# Exploring an antibody interface with TrfB

The target is a bacterial TrfB transcriptional repressor protein domain-containing protein.

Target sequence: MTEKQFEALAKLIRLRGGVSQEAARLVLVEGRQQVEVAAVLNTTPQAVANVIRRCKTAIELAKTVSDEPDER

Starting antibody Fv, numbered sequentially along each chain: VH: QVQLVESGPALVKPTQTLTLTCSFSGFSLSTKGVYVSWIRQPPGKALEWLALIEHDDYKFYSSSLKTRLTISKDTSKSQVVLTMTNMDPVDTATYYCAREYYDDDDDPSPFDLWGRGTLVTVSS VL: QPVLTQPPSASGTPGQRVTISCSGSSSNIDLFGASWYQQVPGTAPKLLIYGNNKRPSGVPDRFSGSKSATSASLAISGLQSEDEADYYCAALDLILGNLVVFGGGTKLTVL

The predicted pose of the binder on its target:
């Protein structure tokens, strides 16, 4: 995804610029592997996996909302 | 000491506009990750979230009440103001302001600090 | 109906362990976790648990929390008469109209 898309996603799920936000950016925008990102940011693979899971859950919920008919 | 205090108590008539002020000390709304909400509780009933304002002036409202609510802040006065139009007897409740502080992006902050509450009675 | 579902009441005797459930969905508890509040009648709510299982300073360690998928649980071990209160779960919500959602509350009676 693009940097702009990631900034919007981070706002939606209330990421506030910490280690979890940077971990998600490195995986989703730069395409790095989660284990590499955990090592680089001095965090755990489990913490990185959790923030990526939250991101993917939010994306799937947003797709579901977007596929519904627009009701003004 | 860190605290919030709601203005009141208040007695309003049906159809009137309610204005509540939350005055706080020991923290600033300009701090990133700080939010202030209004929450109400009718006598003997559950808590109901009403509105929230964050440090960069984003505002969120309860979907069922959004046409009646306005939230604003004055950071220099350490105040948050809630306005609720067209009051009805069912709006009789204790109204709280509460701080949400969010310093960890893995753990969305809860309401870690609550005011004592102010009773608002809407007379019939 | 509250977005988060709690049992309306719970009870225990002093010294017992009591649990209170909170059922949510993928748009709230699963995504954001849960927090728990104690409200003694006539007083403001107090934070007990945040981030599913974390205690703020001053909350006894006999209060604990957990999360499994879309549900959260509050546990009180070593139940004391002072624990008689109303308990509320809360979460953020991504999709529903309310940004913050509360459970309906659970009245805990200490017998």
């Amino acid at each position: 995804m693009t940097e702009k898309q990631f900034e919007a996603l981070a706002k939606l799920i209330r990421l506030r610029g910490g280690v979890s936000q940077e971990a998600a950016r490195l995986v989703l925008v730069e395409g790095r592997q989660q284990v590499e990102v955990a090592a680089v940011l001095n965090t755990t693979p489990q913490a990185v996996a959790n923030v990526i899971r939250r991101c993917k859950t939010a994306i799937e919920l947003a797709k579901t909302v977007s596929d519904e008919p627009d009701e003004r | 000491q860190v605290q919030l205090v709601e203005s009141g108590p208040a007695l309003v008539k049906p159809t009137q506009t309610l204005t509540l002020t939350c005055s706080f000390s020991g923290f600033s709304l300009s701090t990133k990750g700080v939010y202030v909400s209004w929450i109400r509780q009718p006598p003997g009933k559950a808590l109901e979230w009403l509105a929230l304002i964050e440090h960069d002036d984003y505002k969120f409202y309860s979907s069922s009440l959004k046409t009646r609510l306005t939230i604003s802040k004055d950071t220099s006065k350490s105040q948050v103001v809630l306005t609720m139009t067209n009051m009805d007897p069912v709006d009789t409740a204790t109204y709280y302001c509460a701080r949400e502080y969010y310093d960890d992006d893995d753990d969305p902050s809860p309401f870690d600090l609550w005011g004592r509450g102010t009773l608002v009675t809407v007379s019939s | 109906q509250p977005v988060l579902t709690q049992p309306p009441s719970a009870s225990g005797t002093p010294g017992q362990r009591v649990t209170i459930s909170c059922s949510g969905s993928s748009s709230n508890i699963d995504l954001f976790g849960a927090s728990w509040y104690q409200q003694v009648p006539g007083t403001a709510p107090k934070l007990l648990i945040y981030g599913n299982n974390k205690r703020p300073s001053g909350v006894p360690d006999r209060f604990s929390g957990s999360k499994s998928a879309t549900s959260a649980s509050l546990a009180i071990s070593g139940l004391q008469s002072e624990d008689e209160a109303d308990y509320y779960c809360a979460a953020l919500d991504l999709i529903l109209g309310n940004l913050v959602v509360f459970g309906g509350g659970t009245k805990l009676t200490v017998l």

All structures and mutation effects described here come from computational prediction rather than measurement.

## VL Asp30Pro

Suppose someone claims that VL Asp30Pro binds better than the starting design. Would you agree? The prediction disagrees: it binds worse, so the start remains the working design.

Asp30, in CDR-L1, holds the target's helical Arg53 through a salt bridge and a backbone hydrogen bond. Proline removes the charge and constrains the backbone, and either change could matter. The mutant has no reliable pose to inspect.

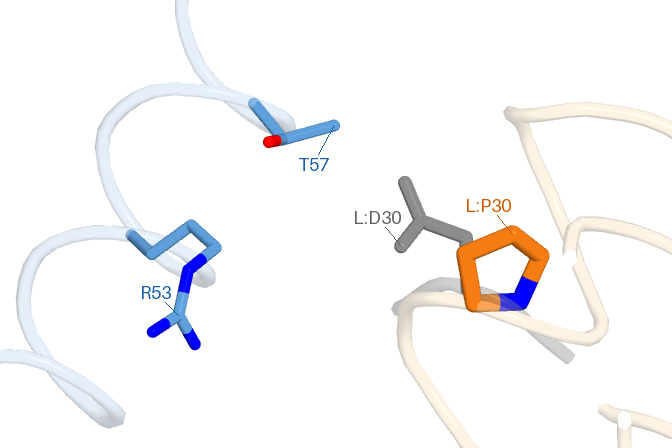
VL Asp30Pro near target Arg53 and Thr57, with the old side chain gray, the new one orange and target residues blue. Each close-up shows one of several predicted models, with close polar atoms joined by dashes; the discussion ignores those that don't recur across predictions.

## VH Tyr58Met + VL Ile95Thr

Would you rate this pair as positive, negative or null for affinity? Negative, by prediction, and it is dropped.

Tyr58 in CDR-H2 lies against target Lys11 and hydrogen-bonds to it, while Ile95 in CDR-L3 rests on target Leu61 and Val65. Methionine lacks the ring and hydroxyl, and threonine offers less hydrophobic surface. Either could be costly, but the complex is too uncertain to show which.

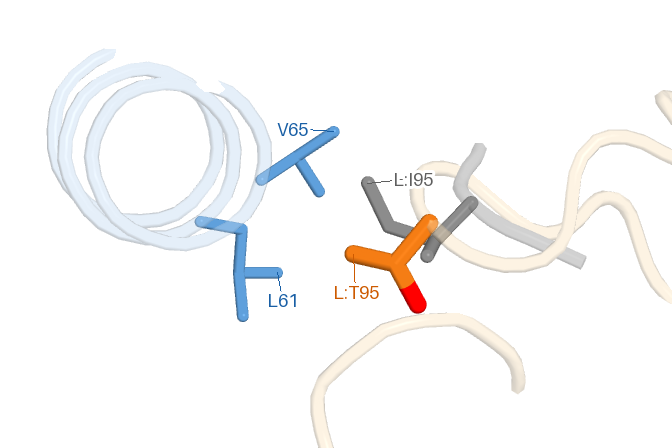
VL Ile95Thr with target Leu61 and Val65.

## VL Ser26Gly

Does VL Ser26Gly reduce binding? No, predicted binding holds, and the working design stays as it is.

Ser26 in CDR-L1 only grazes target Thr57 and Leu61, and glycine makes no lasting contact. The pose shifts: VH Tyr35 and Glu54 engage target Lys11, while VL Asp30 loses its backbone hydrogen bond and VH Tyr102 leaves target Arg16. These changes may roughly cancel.

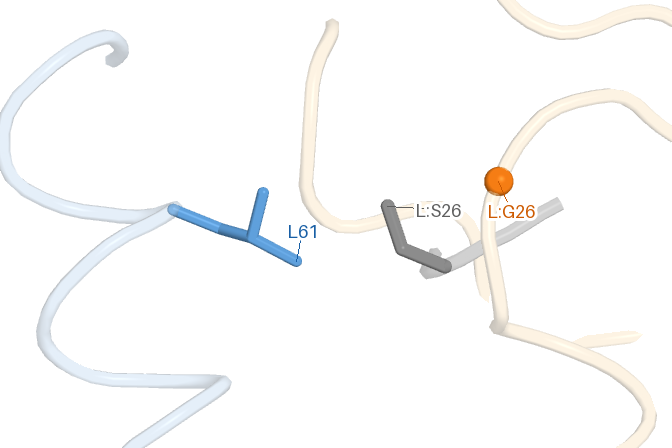
VL Ser26Gly beside target Leu61.

## VH Asp105His + VL Asp30Leu + VL Phe32Lys

Is this mutant a better binder than the working design? No, it is predicted to bind far worse and is discarded.

Asp105 in CDR-H3 sits against target Gly18 and Ser20, and Phe32 in CDR-L1 covers target Ile13. The mutations remove acids, including the partner of target Arg53, and replace a hydrophobic ring with a positive charge. That plausibly suits an arginine-rich surface poorly, though no dependable pose emerges and the blame cannot be divided.

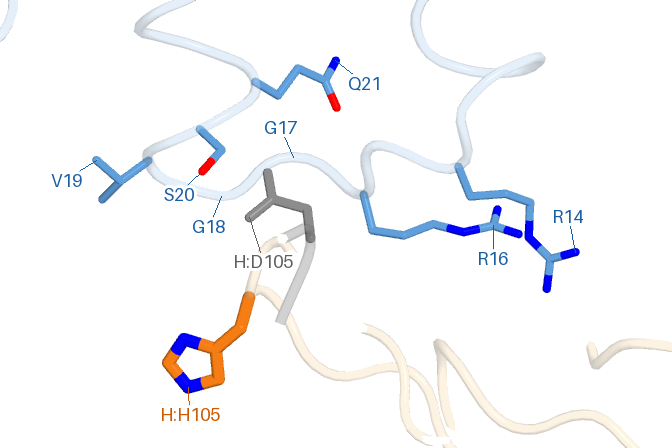
VH Asp105His, with the mutant laid onto the earlier pose, near target Arg14 and the stretch from Arg16 to Gln21.

## VL Asp30Gly

Is VL Asp30Gly positive, negative or null for affinity? Most likely negative, according to the prediction, so Asp30 stays.

The model again cannot place the antibody with confidence. Glycine loosens a backbone where proline stiffens it, yet both do worse. Their shared lack of a carboxylate for target Arg53 is the simplest explanation.

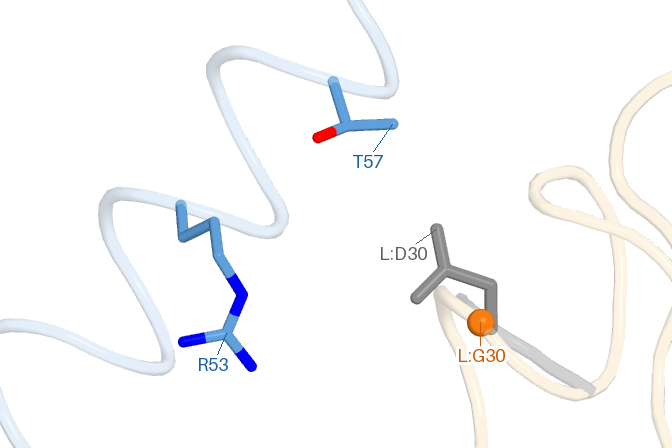
VL Asp30Gly with target Arg53 and Thr57.

## VL Phe32Ala

Does VL Phe32Ala weaken binding? Yes, predicted binding falls, and Phe32 is retained.

Alanine cuts the ring that covers target Ile13 back to a methyl group. The resulting pose is uncertain, but this lone mutation suggests that the ring's bulk matters, either for burying Ile13 or for supporting CDR-L1.

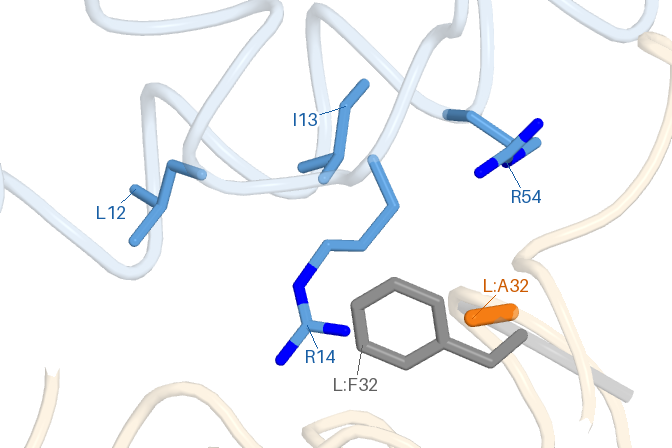
VL Phe32Ala among target Leu12, Ile13, Arg14 and Arg54.

## VH Tyr58Asn + VL Ile95Gly

Would you agree that this pair improves on the working design? The model does not: it predicts weaker binding, and neither mutation is kept.

Asparagine can form hydrogen bonds but lacks tyrosine's reach and broad face for target Lys11. Glycine leaves no side chain for target Leu61 and Val65. Lost packing is a reasonable guess, though there is no trustworthy pose and these positions have again changed together.

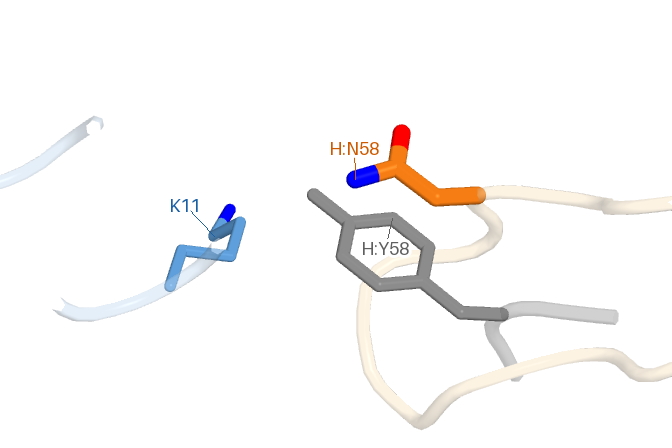
VH Tyr58Asn beside target Lys11.

## VH Phe60Tyr + VL Leu92Phe

How would you rate this pair for affinity: positive, negative or null? Positive, the model predicts, and the mutant becomes the working design.

Phe60 in CDR-H2 has no stable target contact, whereas tyrosine just reaches Arg14 in a target loop. In CDR-L3, Phe92 lies against the same arginine as Leu92 did, and an aromatic face can suit its flat, charged end. VH Glu54 also gains a salt bridge to Arg14 as VH Tyr35 loses its packing there. The gain may come from this better setting for Arg14, but neither mutation can take sole credit.

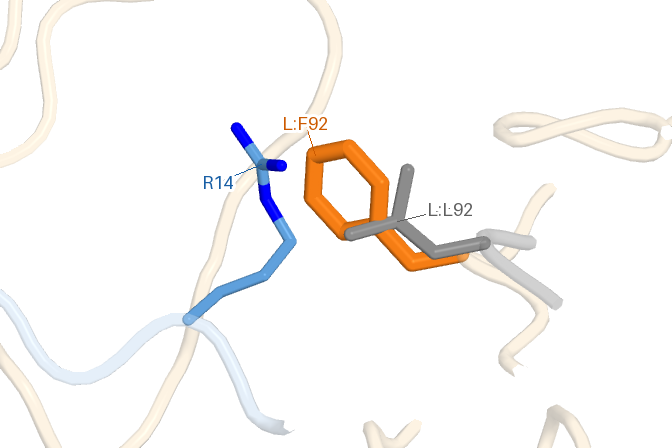
VL Leu92Phe against target Arg14.

## VH Tyr35Glu

Does VH Tyr35Glu reduce binding? No, it increases predicted binding and is carried forward.

In the working design, Tyr35 of CDR-H1 packs against target Arg16 and hydrogen-bonds to it. Glutamate instead forms salt bridges with target Arg14 and Arg16, and VH Asp106 settles against target Ser20. Matching the charge of this basic loop appears to be worth more than the ring.

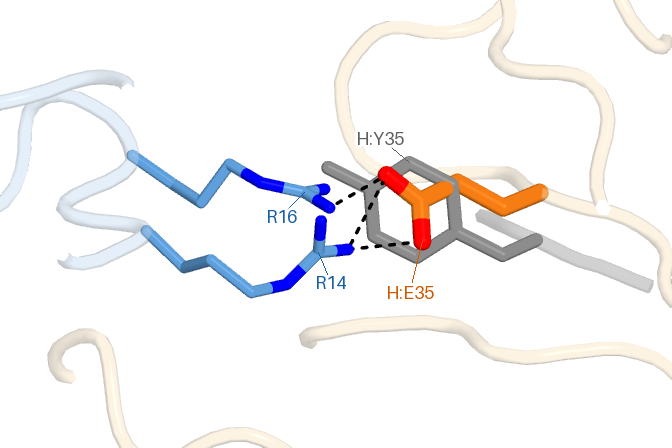
VH Tyr35Glu with target Arg14 and Arg16.

## VH Asp105Gln + VL Leu94Met + VL Ile95Leu

Does the claim that this mutant binds better hold up? No, it is predicted to be about equal, and the working design is unchanged.

Asp105 by now has no persistent contact, while glutamine reaches target Val19. In CDR-L3, Met94 keeps leucine's contacts with target Leu12, Ala58 and Leu61 and adds Ala62. Leu95 covers target Leu61 and Val65 as isoleucine does. Other VH contacts form with target Arg14 and Arg16, so the contacts alone do not explain the flat result.

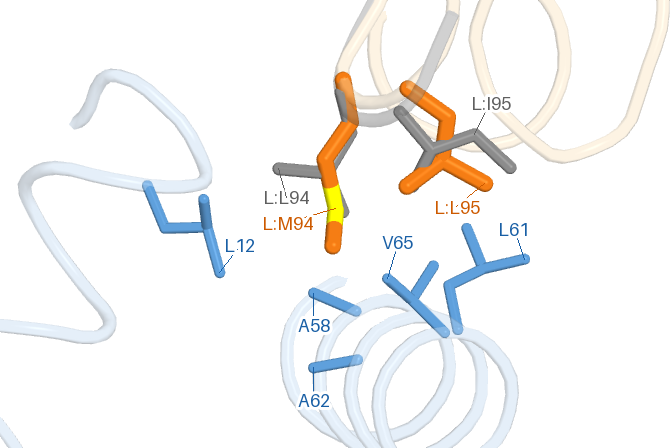
VL Leu94Met + VL Ile95Leu against target Leu12, Ala58, Leu61, Ala62 and Val65.

## VH Tyr102Asn + VH Asp105Gln + VL Leu94Met

Positive, negative or null for affinity? Most likely positive, by prediction, and all three mutations enter the working design.

Tyr102 in CDR-H3 leans on target Arg16, which the smaller asparagine only brushes. Gln105 skims target Arg16, Gly17 and Gly18, and VL Met94 again adds target Ala62.

Around them, the backbones of VH Asp104 and Asp107 gain hydrogen bonds to Arg16, and VH Asp106 gains one to the backbone of target Val19. Asp106 loses its packing on target Ser20, and VH Glu100 its salt bridge to target Arg14. Removing the ring may let CDR-H3 fit the target loop differently, although Asn102 is not tested alone.

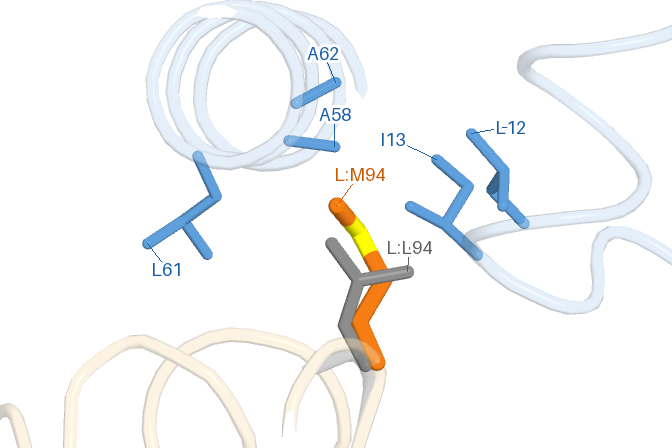
VL Leu94Met among target Leu12, Ile13, Ala58, Leu61 and Ala62.

## VL Ile95Leu

Does VL Ile95Leu alone cost any binding? No, predicted binding holds, and Ile95 stays.

Leucine has the same size and hydrophobic character, and it meets the same target residues, Leu61 and Val65. This mutant also differs from the earlier Leu95 mutant only by VH Asn102, which strengthens the case that Asn102 helps in this background.

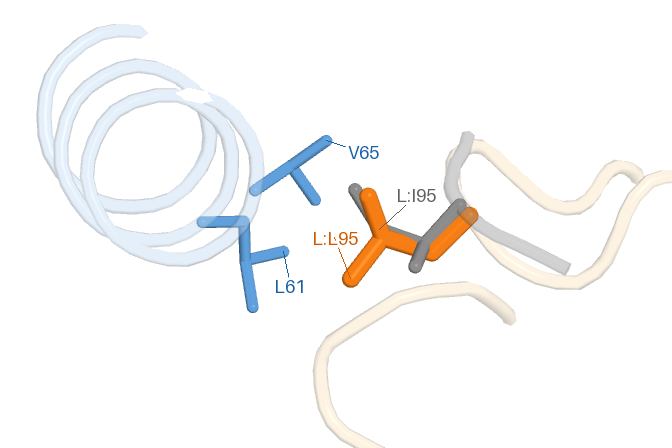
VL Ile95Leu on target Leu61 and Val65.

## VH Tyr60Arg + VL Leu31Val

Would you accept that this mutant outperforms the working design? The prediction says it binds worse, so it is set aside.

Tyr60 lightly touches target Lys11 and Arg14. Arginine makes no stable contact, perhaps because like charges repel. In CDR-L1, Val31 keeps leucine's backbone hydrogen bond to target Arg54 and its contact with Thr57, but trades packing on Arg54 for Ile13. VL Met94 also loses target Ala62, while VH Gln105 gains packing on target Gly17. Either mutation could be responsible.

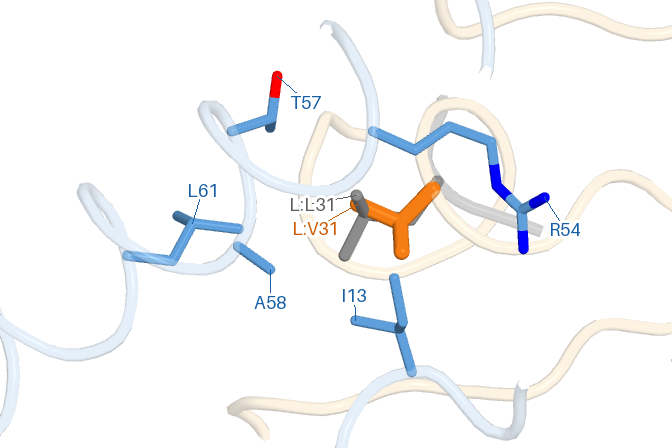
VL Leu31Val near target Ile13, Arg54, Thr57, Ala58 and Leu61.

## VL Asp30Glu + VL Ile95Pro

Where does this pair fall for affinity: positive, negative or null? Strongly negative, in the prediction, and it is dropped.

Glu30 keeps the charge yet fails to hold target Arg53, suggesting that side-chain length may matter too. Pro95 touches target Leu12 instead of Leu61 and Val65, and neighboring Met94 loses target Ala62. Proline may distort CDR-L3, which would also disturb the pose, so the loss cannot be assigned to glutamate alone.

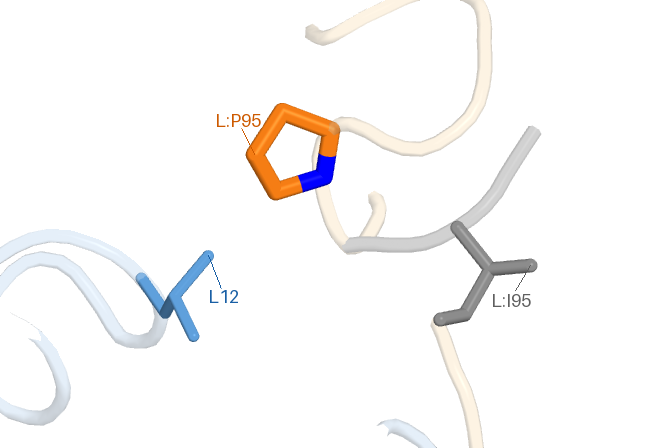
VL Ile95Pro near target Leu12, with the old binder laid onto the new pose.

## VH Glu54Phe + VH Tyr58Phe + VL Leu31Phe

Do these mutations reduce binding? Yes, predicted binding drops sharply, and none is kept.

Glu54 in CDR-H2 forms salt bridges with target Lys11 and Arg14, whereas phenylalanine finds no steady partner. Phe58 still lies against Lys11. Phe31 keeps leucine's contacts and adds target Ile13 and Ala58, but VL Asp30 loses its backbone hydrogen bond, and VH Asp106 its bonds to the backbone of target Val19 and Ser20. Extra packing seems a poor exchange for these polar contacts, though no mutation is isolated.

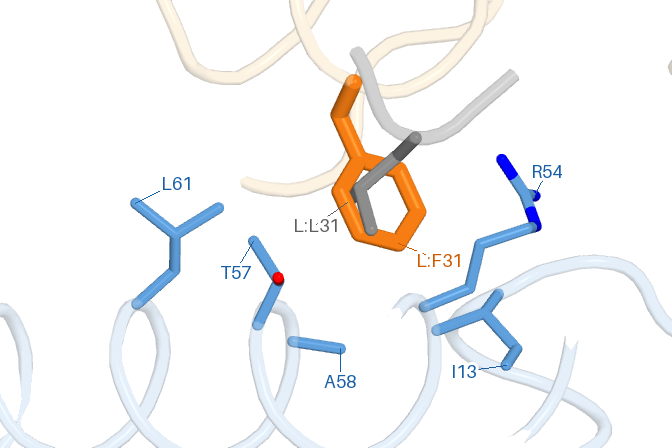
VL Leu31Phe among target Ile13, Arg54, Thr57, Ala58 and Leu61.

## The resulting design and what the predictions favor

The best design carries VH Tyr35Glu + Phe60Tyr + Tyr102Asn + Asp105Gln and VL Leu92Phe + Leu94Met. It is predicted to bind far better than the start, with a confidently modelled interface.

Final sequence: VH: QVQLVESGPALVKPTQTLTLTCSFSGFSLSTKGVEVSWIRQPPGKALEWLALIEHDDYKYYSSSLKTRLTISKDTSKSQVVLTMTNMDPVDTATYYCAREYNDDQDDPSPFDLWGRGTLVTVSS VL: QPVLTQPPSASGTPGQRVTISCSGSSSNIDLFGASWYQQVPGTAPKLLIYGNNKRPSGVPDRFSGSKSATSASLAISGLQSEDEADYYCAAFDMILGNLVVFGGGTKLTVL

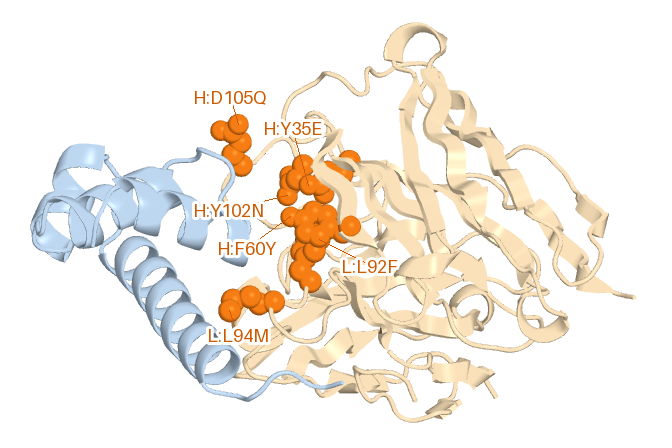
The whole final complex, with the target pale blue, the binder pale orange and side chains that differ from the start as orange spheres.

The predictions favor acids facing the target's basic residues: VH Glu35 at Arg14, VH Glu54 at Lys11 and Arg14, and VL Asp30 at Arg53. Aromatic rings complement them, with VH Tyr58 on Lys11, VL Phe92 on Arg14 and VL Phe32 on Ile13 and Arg14.

Along the target's Arg16 to Ser20 stretch, they favor hydrogen bonds from VH Asp104, Asp106, Asp107 and Ser109, with a small polar residue at VH 102. The target's helices suit aliphatic side chains: VL Leu31 on Arg54 and Thr57, VL Met94 across Leu12, Ala58, Leu61 and Ala62, and isoleucine or leucine at VL 95 on Leu61 and Val65.

The clearest things to avoid are removing the acid at VL 30 and trimming away the ring at VL 32. Combined mutants also warn, less directly, against adding positive charge, replacing VH Glu54, and putting glycine, threonine or proline at VL 95.